Engineer: What are we starting with, and how does it sit? I have a nanobody and its target, a bacterial acylphosphatase.

Target: MIKAMHFLITGLVQGVGFRYATREKAQQLGICGWVKNRADGRVELWAEGNAVALDQLTIWLQQGPPAARVDHVTIERADIKQYTEFQIKELT

Starting nanobody: QLQLVESGGGLVQAGGSLRLSCTASGSPYLMGWFRQGPGKEREFVAVIIIYGGKKYYVDSVKGRFTISRDNAKNTLYLQMNSLKSEDTAVYYCAALDSGFGSSTYWGKGTRVTVSS

A model of the two together, with the target as the first chain:
Amino acid sequence: MIKAMHFLITGLVQGVGFRYATREKAQQLGICGWVKNRADGRVELWAEGNAVALDQLTIWLQQGPPAARVDHVTIERADIKQYTEFQIKELT
Amino acid sequence: QLQLVESGGGLVQAGGSLRLSCTASGSPYLMGWFRQGPGKEREFVAVIIIYGGKKYYVDSVKGRFTISRDNAKNTLYLQMNSLKSEDTAVYYCAALDSGFGSSTYWGKGTRVTVSS
Repeated sequence: MIKAMHFLITGLVQGVGFRYATREKAQQLGICGWVKNRADGRVELWAEGNAVALDQLTIWLQQGPPAARVDHVTIERADIKQYTEFQIKELT
Repeated sequence: QLQLVESGGGLVQAGGSLRLSCTASGSPYLMGWFRQGPGKEREFVAVIIIYGGKKYYVDSVKGRFTISRDNAKNTLYLQMNSLKSEDTAVYYCAALDSGFGSSTYWGKGTRVTVSS
């Protein structure tokens, strides 16, 4: 049973390998979607997976990679878009 | 808005036990415990997903720590048994609110020191 979640990550989260670590973690969990940096300094991600996979991603996002300082994780349920891989999106 | 109040930390001999508690207001999506040891980064310890009651633990505490919640008191517990010196840390209660625009809330922490 696949669910979709939308996340905004606030803190010292850009320029610290966050997007690459998120893709690696998502791939390990079988999660599809995307992650990107926002112009406002936050990291934004969309994740589609089963409930256990999304729980584990949510828990990991509270820490992030070693160089990050995660202050807040904001989540919302989202409608499934049926992504087939997990990719890093560029703003340019 | 979520407010978190932790208690139960202290000094204990290795092999001993402590029970941490955290009282939350509101209706969190998940609650849990993270810890930060001396000179270390904050790490995940245990989490309970409020809907369904699914529990997650870091491997190093499995079999020793038990997370639980008292529905009547809206209180999260962490029973810590067979404590080791490596469990020495400041323990933080965390909650992720399920409401509109939800965010992670952190307590101020409670110190646990395990002496050999």

Analyst: Every structure and outcome here is computed, and none rests on a binding measurement. Numbering runs sequentially along each chain, without an antibody scheme.

The binder covers a target helix and the neighboring strand. On the helix, its Y29 and Y56 hydrogen-bond to target D55, and its F44, V47 and Y56 gather around target I59. Along the strand, binder L96 rests against target I75, while binder S102, S103 and T104 hydrogen-bond to the stretch from target H72 to T74.

Engineer: What does G52->N/G101->I do in the binder?

Analyst: This design is predicted to bind far more tightly and becomes the template, the best design so far, on which new mutations are made. Binder G101 only grazes target T74, whereas isoleucine lies against target E76. Binder N52 brushes target D55, and binder Y51 gains a hydrogen bond to that aspartate as Y56 loses one. Added packing plausibly helps, but neither mutation can be credited alone.

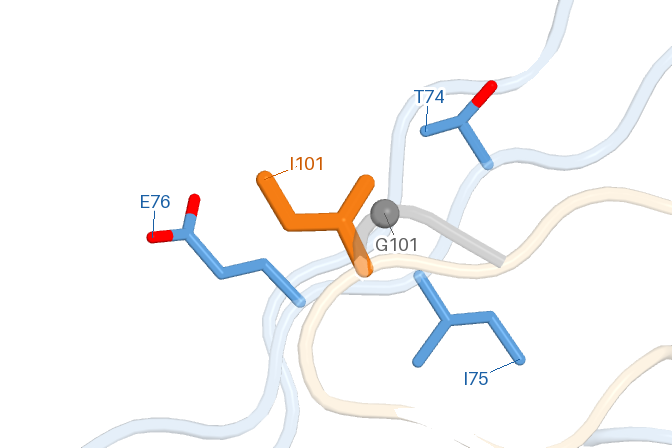
G101->I near target T74, I75 and E76, with the old binder laid onto the new pose: old side chain gray, new orange, target residues blue. In every panel, a dashed line is a polar contact in that particular model; a bond that most other predictions lack is treated as absent in the text.

Engineer: And F100->Y/S103->K?

Analyst: That is expected to be a much weaker binder. In the template, binder F100 contacts target E76 and R77 and pairs backbones with R77. Tyrosine hydrogen-bonds to E76 but lets go of R77. Lysine also gives up binder S103's hydrogen bond to target T74, so both changes may loosen the hold on the strand.

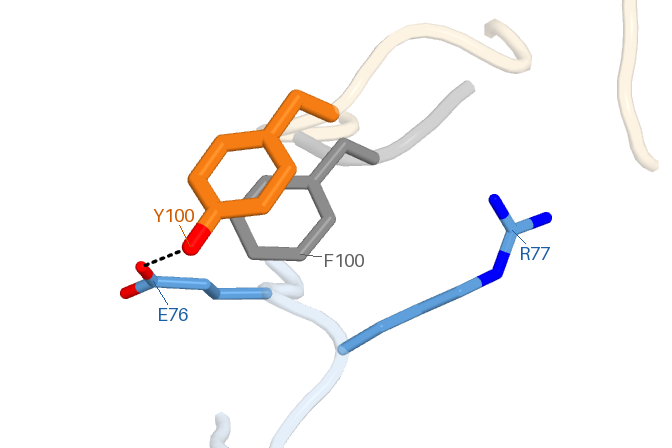
F100->Y beside target E76 and R77.

Engineer: How about Y29->R/I49->K?

Analyst: The calculation strongly disfavors it. Binder Y29 hydrogen-bonds to target D55, and binder I49 sits against target D55 and I59. Positive charges might seem suited to an aspartate, but the variant has no reliable placement, so its contacts are unknown.

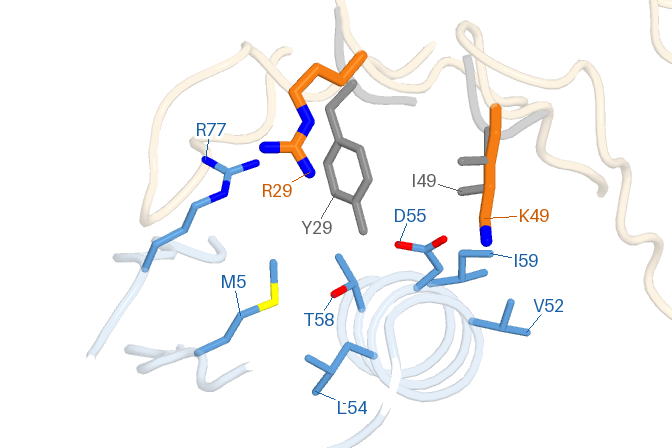
Y29->R/I49->K laid onto the template's pose, near target D55, T58 and I59.

Engineer: What happens with F100->V/S102->N?

Analyst: It is predicted to bind far more weakly. The original binder residues pair their backbones with target R77 and I75. Side chains influence backbone shape, so that pairing may suffer, though the modelled arrangement is too uncertain to tell.

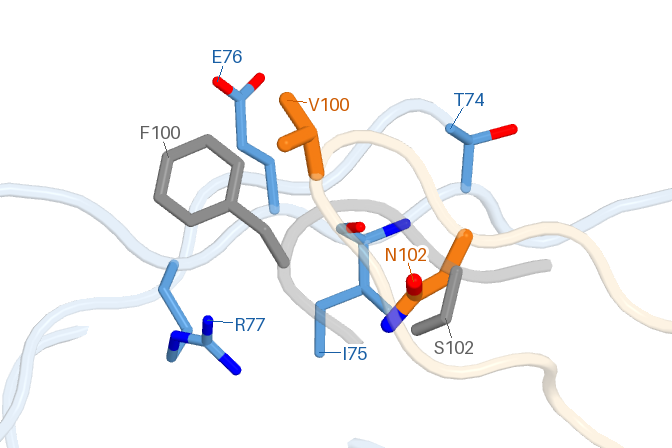
F100->V/S102->N along target T74 through R77.

Engineer: And I49->T/F100->W?

Analyst: This one is predicted to bind much worse. It puts a smaller, polar residue where the binder meets target D55 and I59, and a larger ring where it meets E76 and R77. No dependable pose emerges to show which matters.

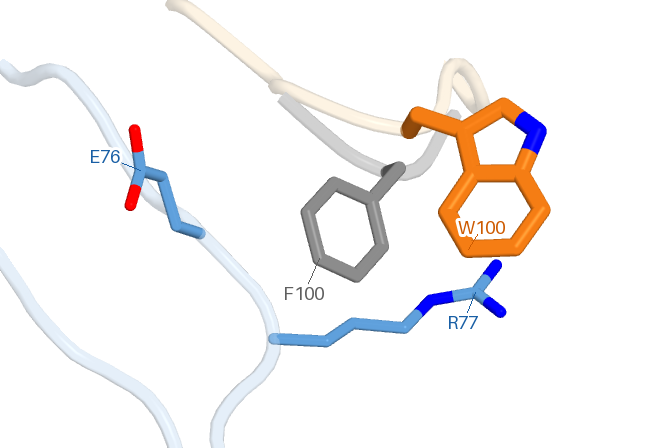
F100->W near target E76 and R77.

Engineer: What about L96->T/G99->L?

Analyst: A much weaker binder is expected. Binder L96 makes a hydrophobic contact with target I75, and binder G99 skims target R77. Trimming the first or crowding the second could hurt, but the variant cannot be placed with confidence.

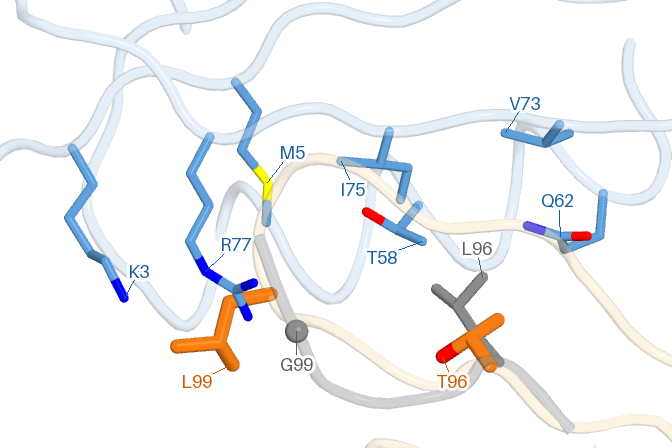
L96->T/G99->L laid onto the template's pose, near target I75 and R77.

Engineer: And G99->P alone?

Analyst: It is heavily disfavored by the calculation, again without a trustworthy pose. Since the glycine hardly contacts target R77, I infer that its small size or backbone freedom matters, and proline offers neither.

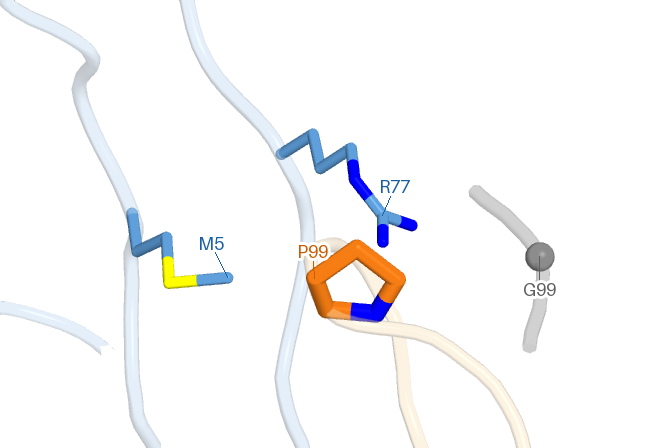
G99->P laid onto the template's pose, near target M5 and R77.

Engineer: How does Y51->V/S102->Y fare?

Analyst: It is predicted to bind far worse. Valine loses binder Y51's hydrogen bond and packing with target D55, although binder Y56 takes up both. Binder Y102 leans on target I75 instead of pairing with its backbone, and binder F100's backbone bond to target R77 also goes. Side-chain packing may be a poor substitute for strand pairing.

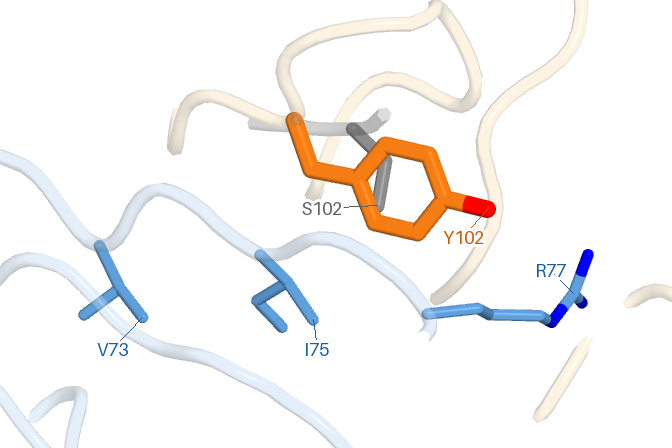
S102->Y beside target V73, I75 and R77.

Engineer: What about I49->T/Y56->D?

Analyst: This is expected to be a far weaker binder. Both original residues cover target I59, so the pair removes hydrophobic surface and may bring a negative charge near target D55. That is inference, since the variant's position is unresolved.

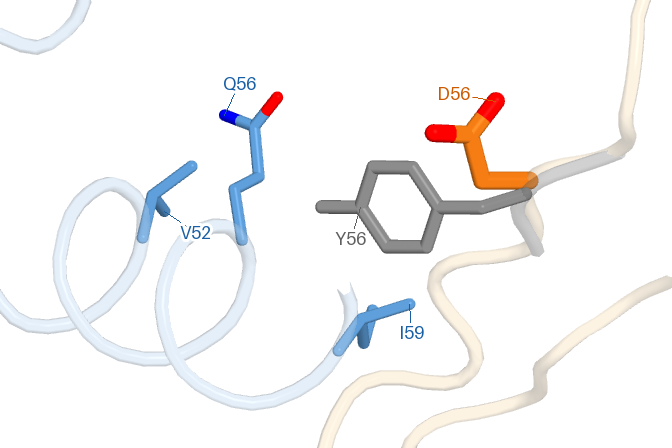
Y56->D laid onto the template's pose, near target V52, Q56 and I59.

Engineer: And G99->R/S102->T?

Analyst: The calculation disfavors it sharply and gives no credible pose. Arginine would add bulk and like charge near target R77, while threonine adds a branch where the binder pairs with target I75. Either could contribute.

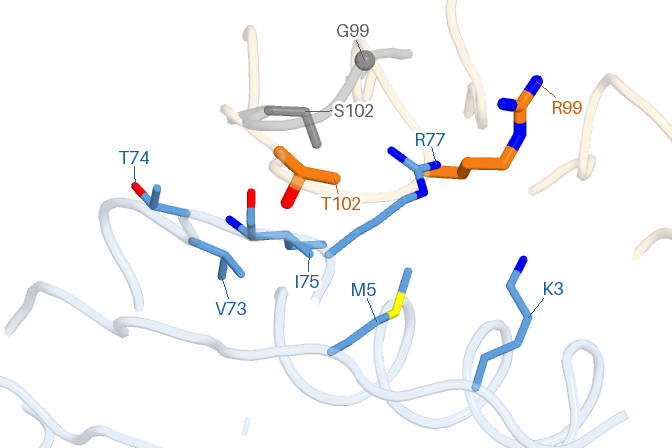
G99->R/S102->T laid onto the template's pose, near target I75 and R77.

Engineer: What does S103->T do?

Analyst: It is predicted to bind about equally well, so the template keeps serine. Threonine preserves the hydrogen bond to target T74, packs there too, and bonds to the backbone of target V73. Binder F100 and T104 lose packing against target R77 and Q62 respectively, perhaps offsetting those gains.

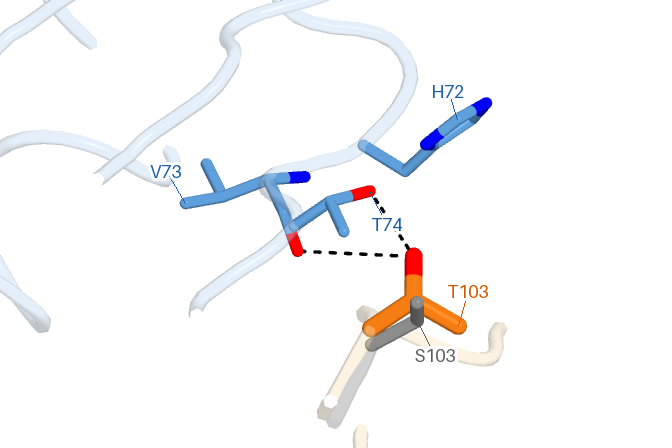
S103->T beside target H72, V73 and T74.

Engineer: And D97->P?

Analyst: This design is expected to be a much stronger binder and becomes the template. Neither residue makes a lasting target contact, but binder Y29 now reaches target I75, and binder I101 reaches target T74. Proline may steady the loop in a useful shape, or removing the charge may help.

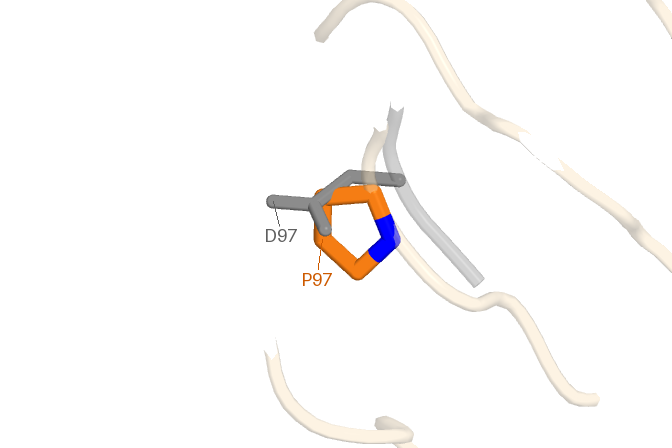
D97->P, with no target residue close enough to be drawn.

Engineer: How about Y51->V/N52->Y?

Analyst: It is predicted to bind much more weakly. Binder position 51 again loses its hydrogen bond and packing with target D55. The tyrosine next door only brushes target A51 and D55, so it apparently cannot take over that role.

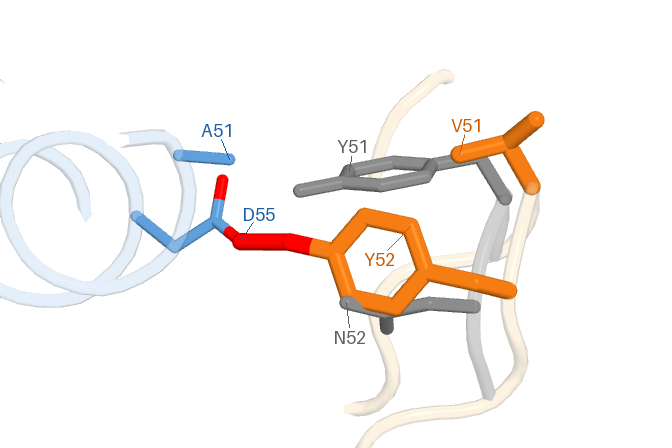
Y51->V/N52->Y near target A51 and D55.

Engineer: And Y51->W/Y56->W?

Analyst: That pair is predicted to bind worse. Binder W51 keeps a hydrogen bond to target D55 but loses the packing. Binder W56 stays on target I59, trading contact with Q56 for a hydrogen bond to Q63. Binder F44 loses its hold on target I59 and Q63, which may outweigh a new salt bridge between binder E41 and target R69.

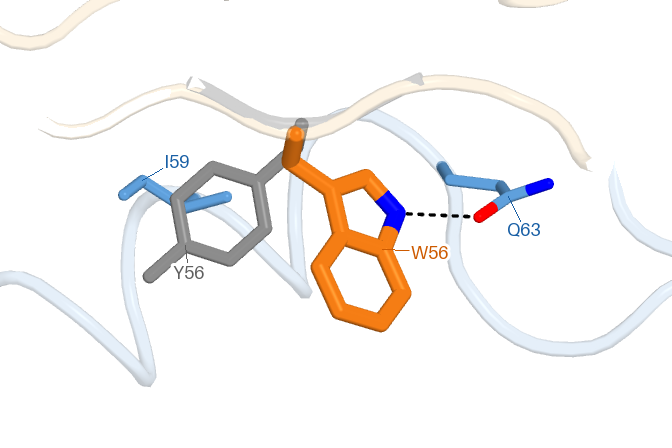
Y56->W near target I59 and Q63, with the old binder laid onto the new pose.

Engineer: What happens with L96->I/F100->P?

Analyst: The design is favored by the calculation and becomes the template. Binder I96 keeps the contact with target I75. Binder P100 retains the backbone bond to target R77 without phenylalanine's packing, and binder E41 now meets target R69. Some strand contacts disappear, including binder S103's hydrogen bond to target T74, so contacts alone don't explain the gain. A stiffer loop is possible, but neither mutation is isolated.

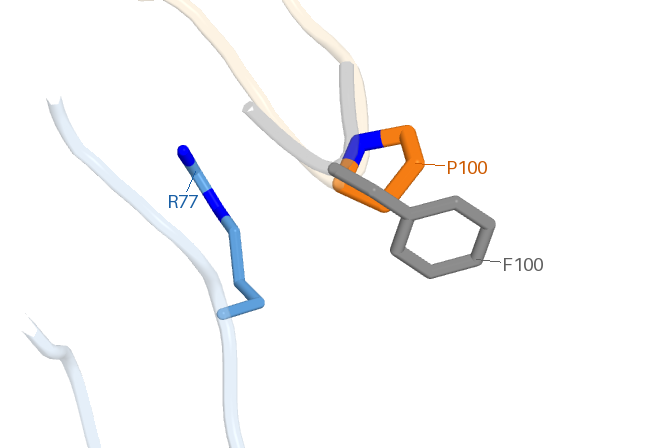
F100->P beside target R77.

Engineer: And S102->K/T104->V?

Analyst: It is expected to be a far weaker binder, with no settled pose. Binder S102 and T104 pair backbones with target I75 and V73, and T104 also hydrogen-bonds to target Q62. Valine has threonine's shape without its hydroxyl, which may matter, though lysine could equally be responsible.

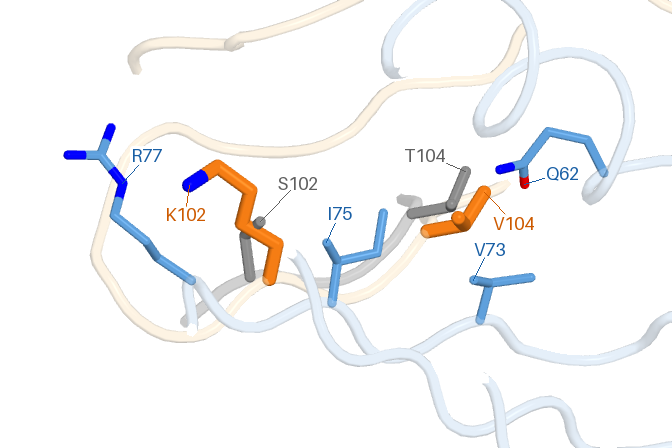
S102->K/T104->V near target Q62, V73 and I75.

Engineer: What about I49->T/G99->T?

Analyst: This design is predicted to bind much worse. Binder T49 still rests on target D55, and binder T99 grazes target R77 as glycine does, so the contacts leave the drop unexplained. Lost glycine flexibility would fit the other results at position 99.

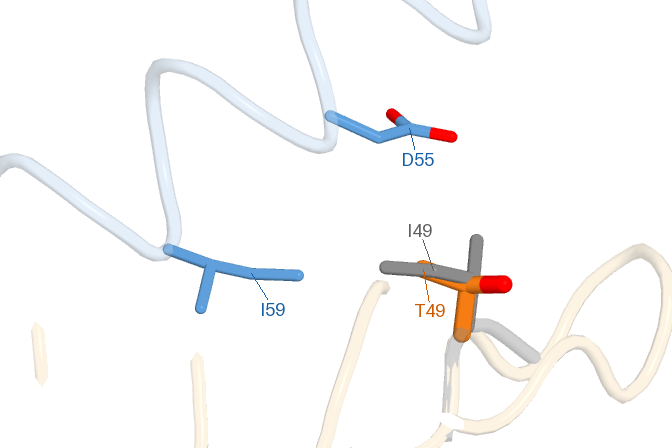
I49->T beside target D55 and I59.

Engineer: And Y29->W/K54->W?

Analyst: It is predicted to bind more weakly. Binder W29 lies against target T58, giving up tyrosine's hydrogen bond to target D55. Binder W54 covers target V52, D55 and Q56, where lysine only skims V52, but binder F44 loses target I59 and Q63. The added surface apparently fails to repay those losses.

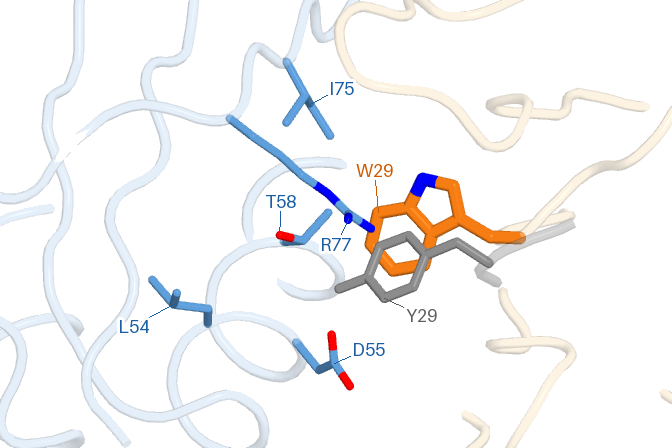
Y29->W near target D55, T58 and I75.

Engineer: Which design comes out best overall?

Analyst: The one carrying G52->N/L96->I/D97->P/F100->P/G101->I. It has a confidently modelled interface and is predicted to bind far more tightly than the start.

Its sequence: QLQLVESGGGLVQAGGSLRLSCTASGSPYLMGWFRQGPGKEREFVAVIIIYNGKKYYVDSVKGRFTISRDNAKNTLYLQMNSLKSEDTAVYYCAAIPSGPISSTYWGKGTRVTVSS

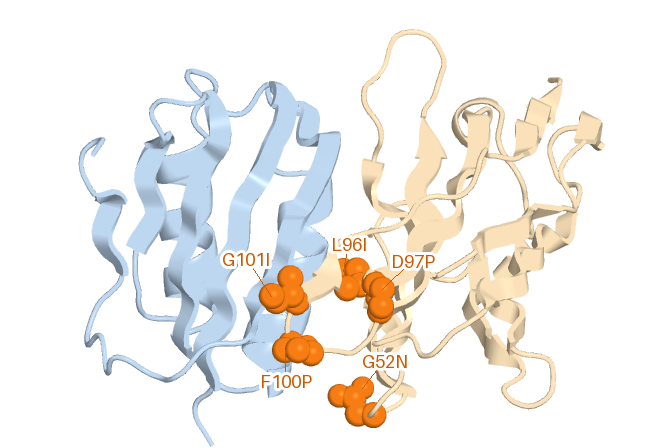
The final complex, target pale blue and binder pale orange, with side chains that differ from the start as orange spheres.

Engineer: So what does this target want from a binder?

Analyst: On the helix, the predictions favor binder tyrosines at 29 and 51 hydrogen-bonding to target D55, with binder I49 alongside. They also favor hydrophobic cover of target I59 by binder F44, V47 and Y56.

On the strand, they favor backbone pairing of binder P100, S102 and T104 with target R77, I75 and V73. Around that pairing, binder I96 meets target I75, binder I101 meets target E76, and binder T104 hydrogen-bonds to target Q62. The loop does best with proline at 97 and glycine at 99, while 103 accepts serine or threonine.

They disfavor replacing binder G99. On evidence from paired mutations only, they also argue against polar residues at binder 49, larger ones at 102, and tryptophans in place of the helix-facing tyrosines.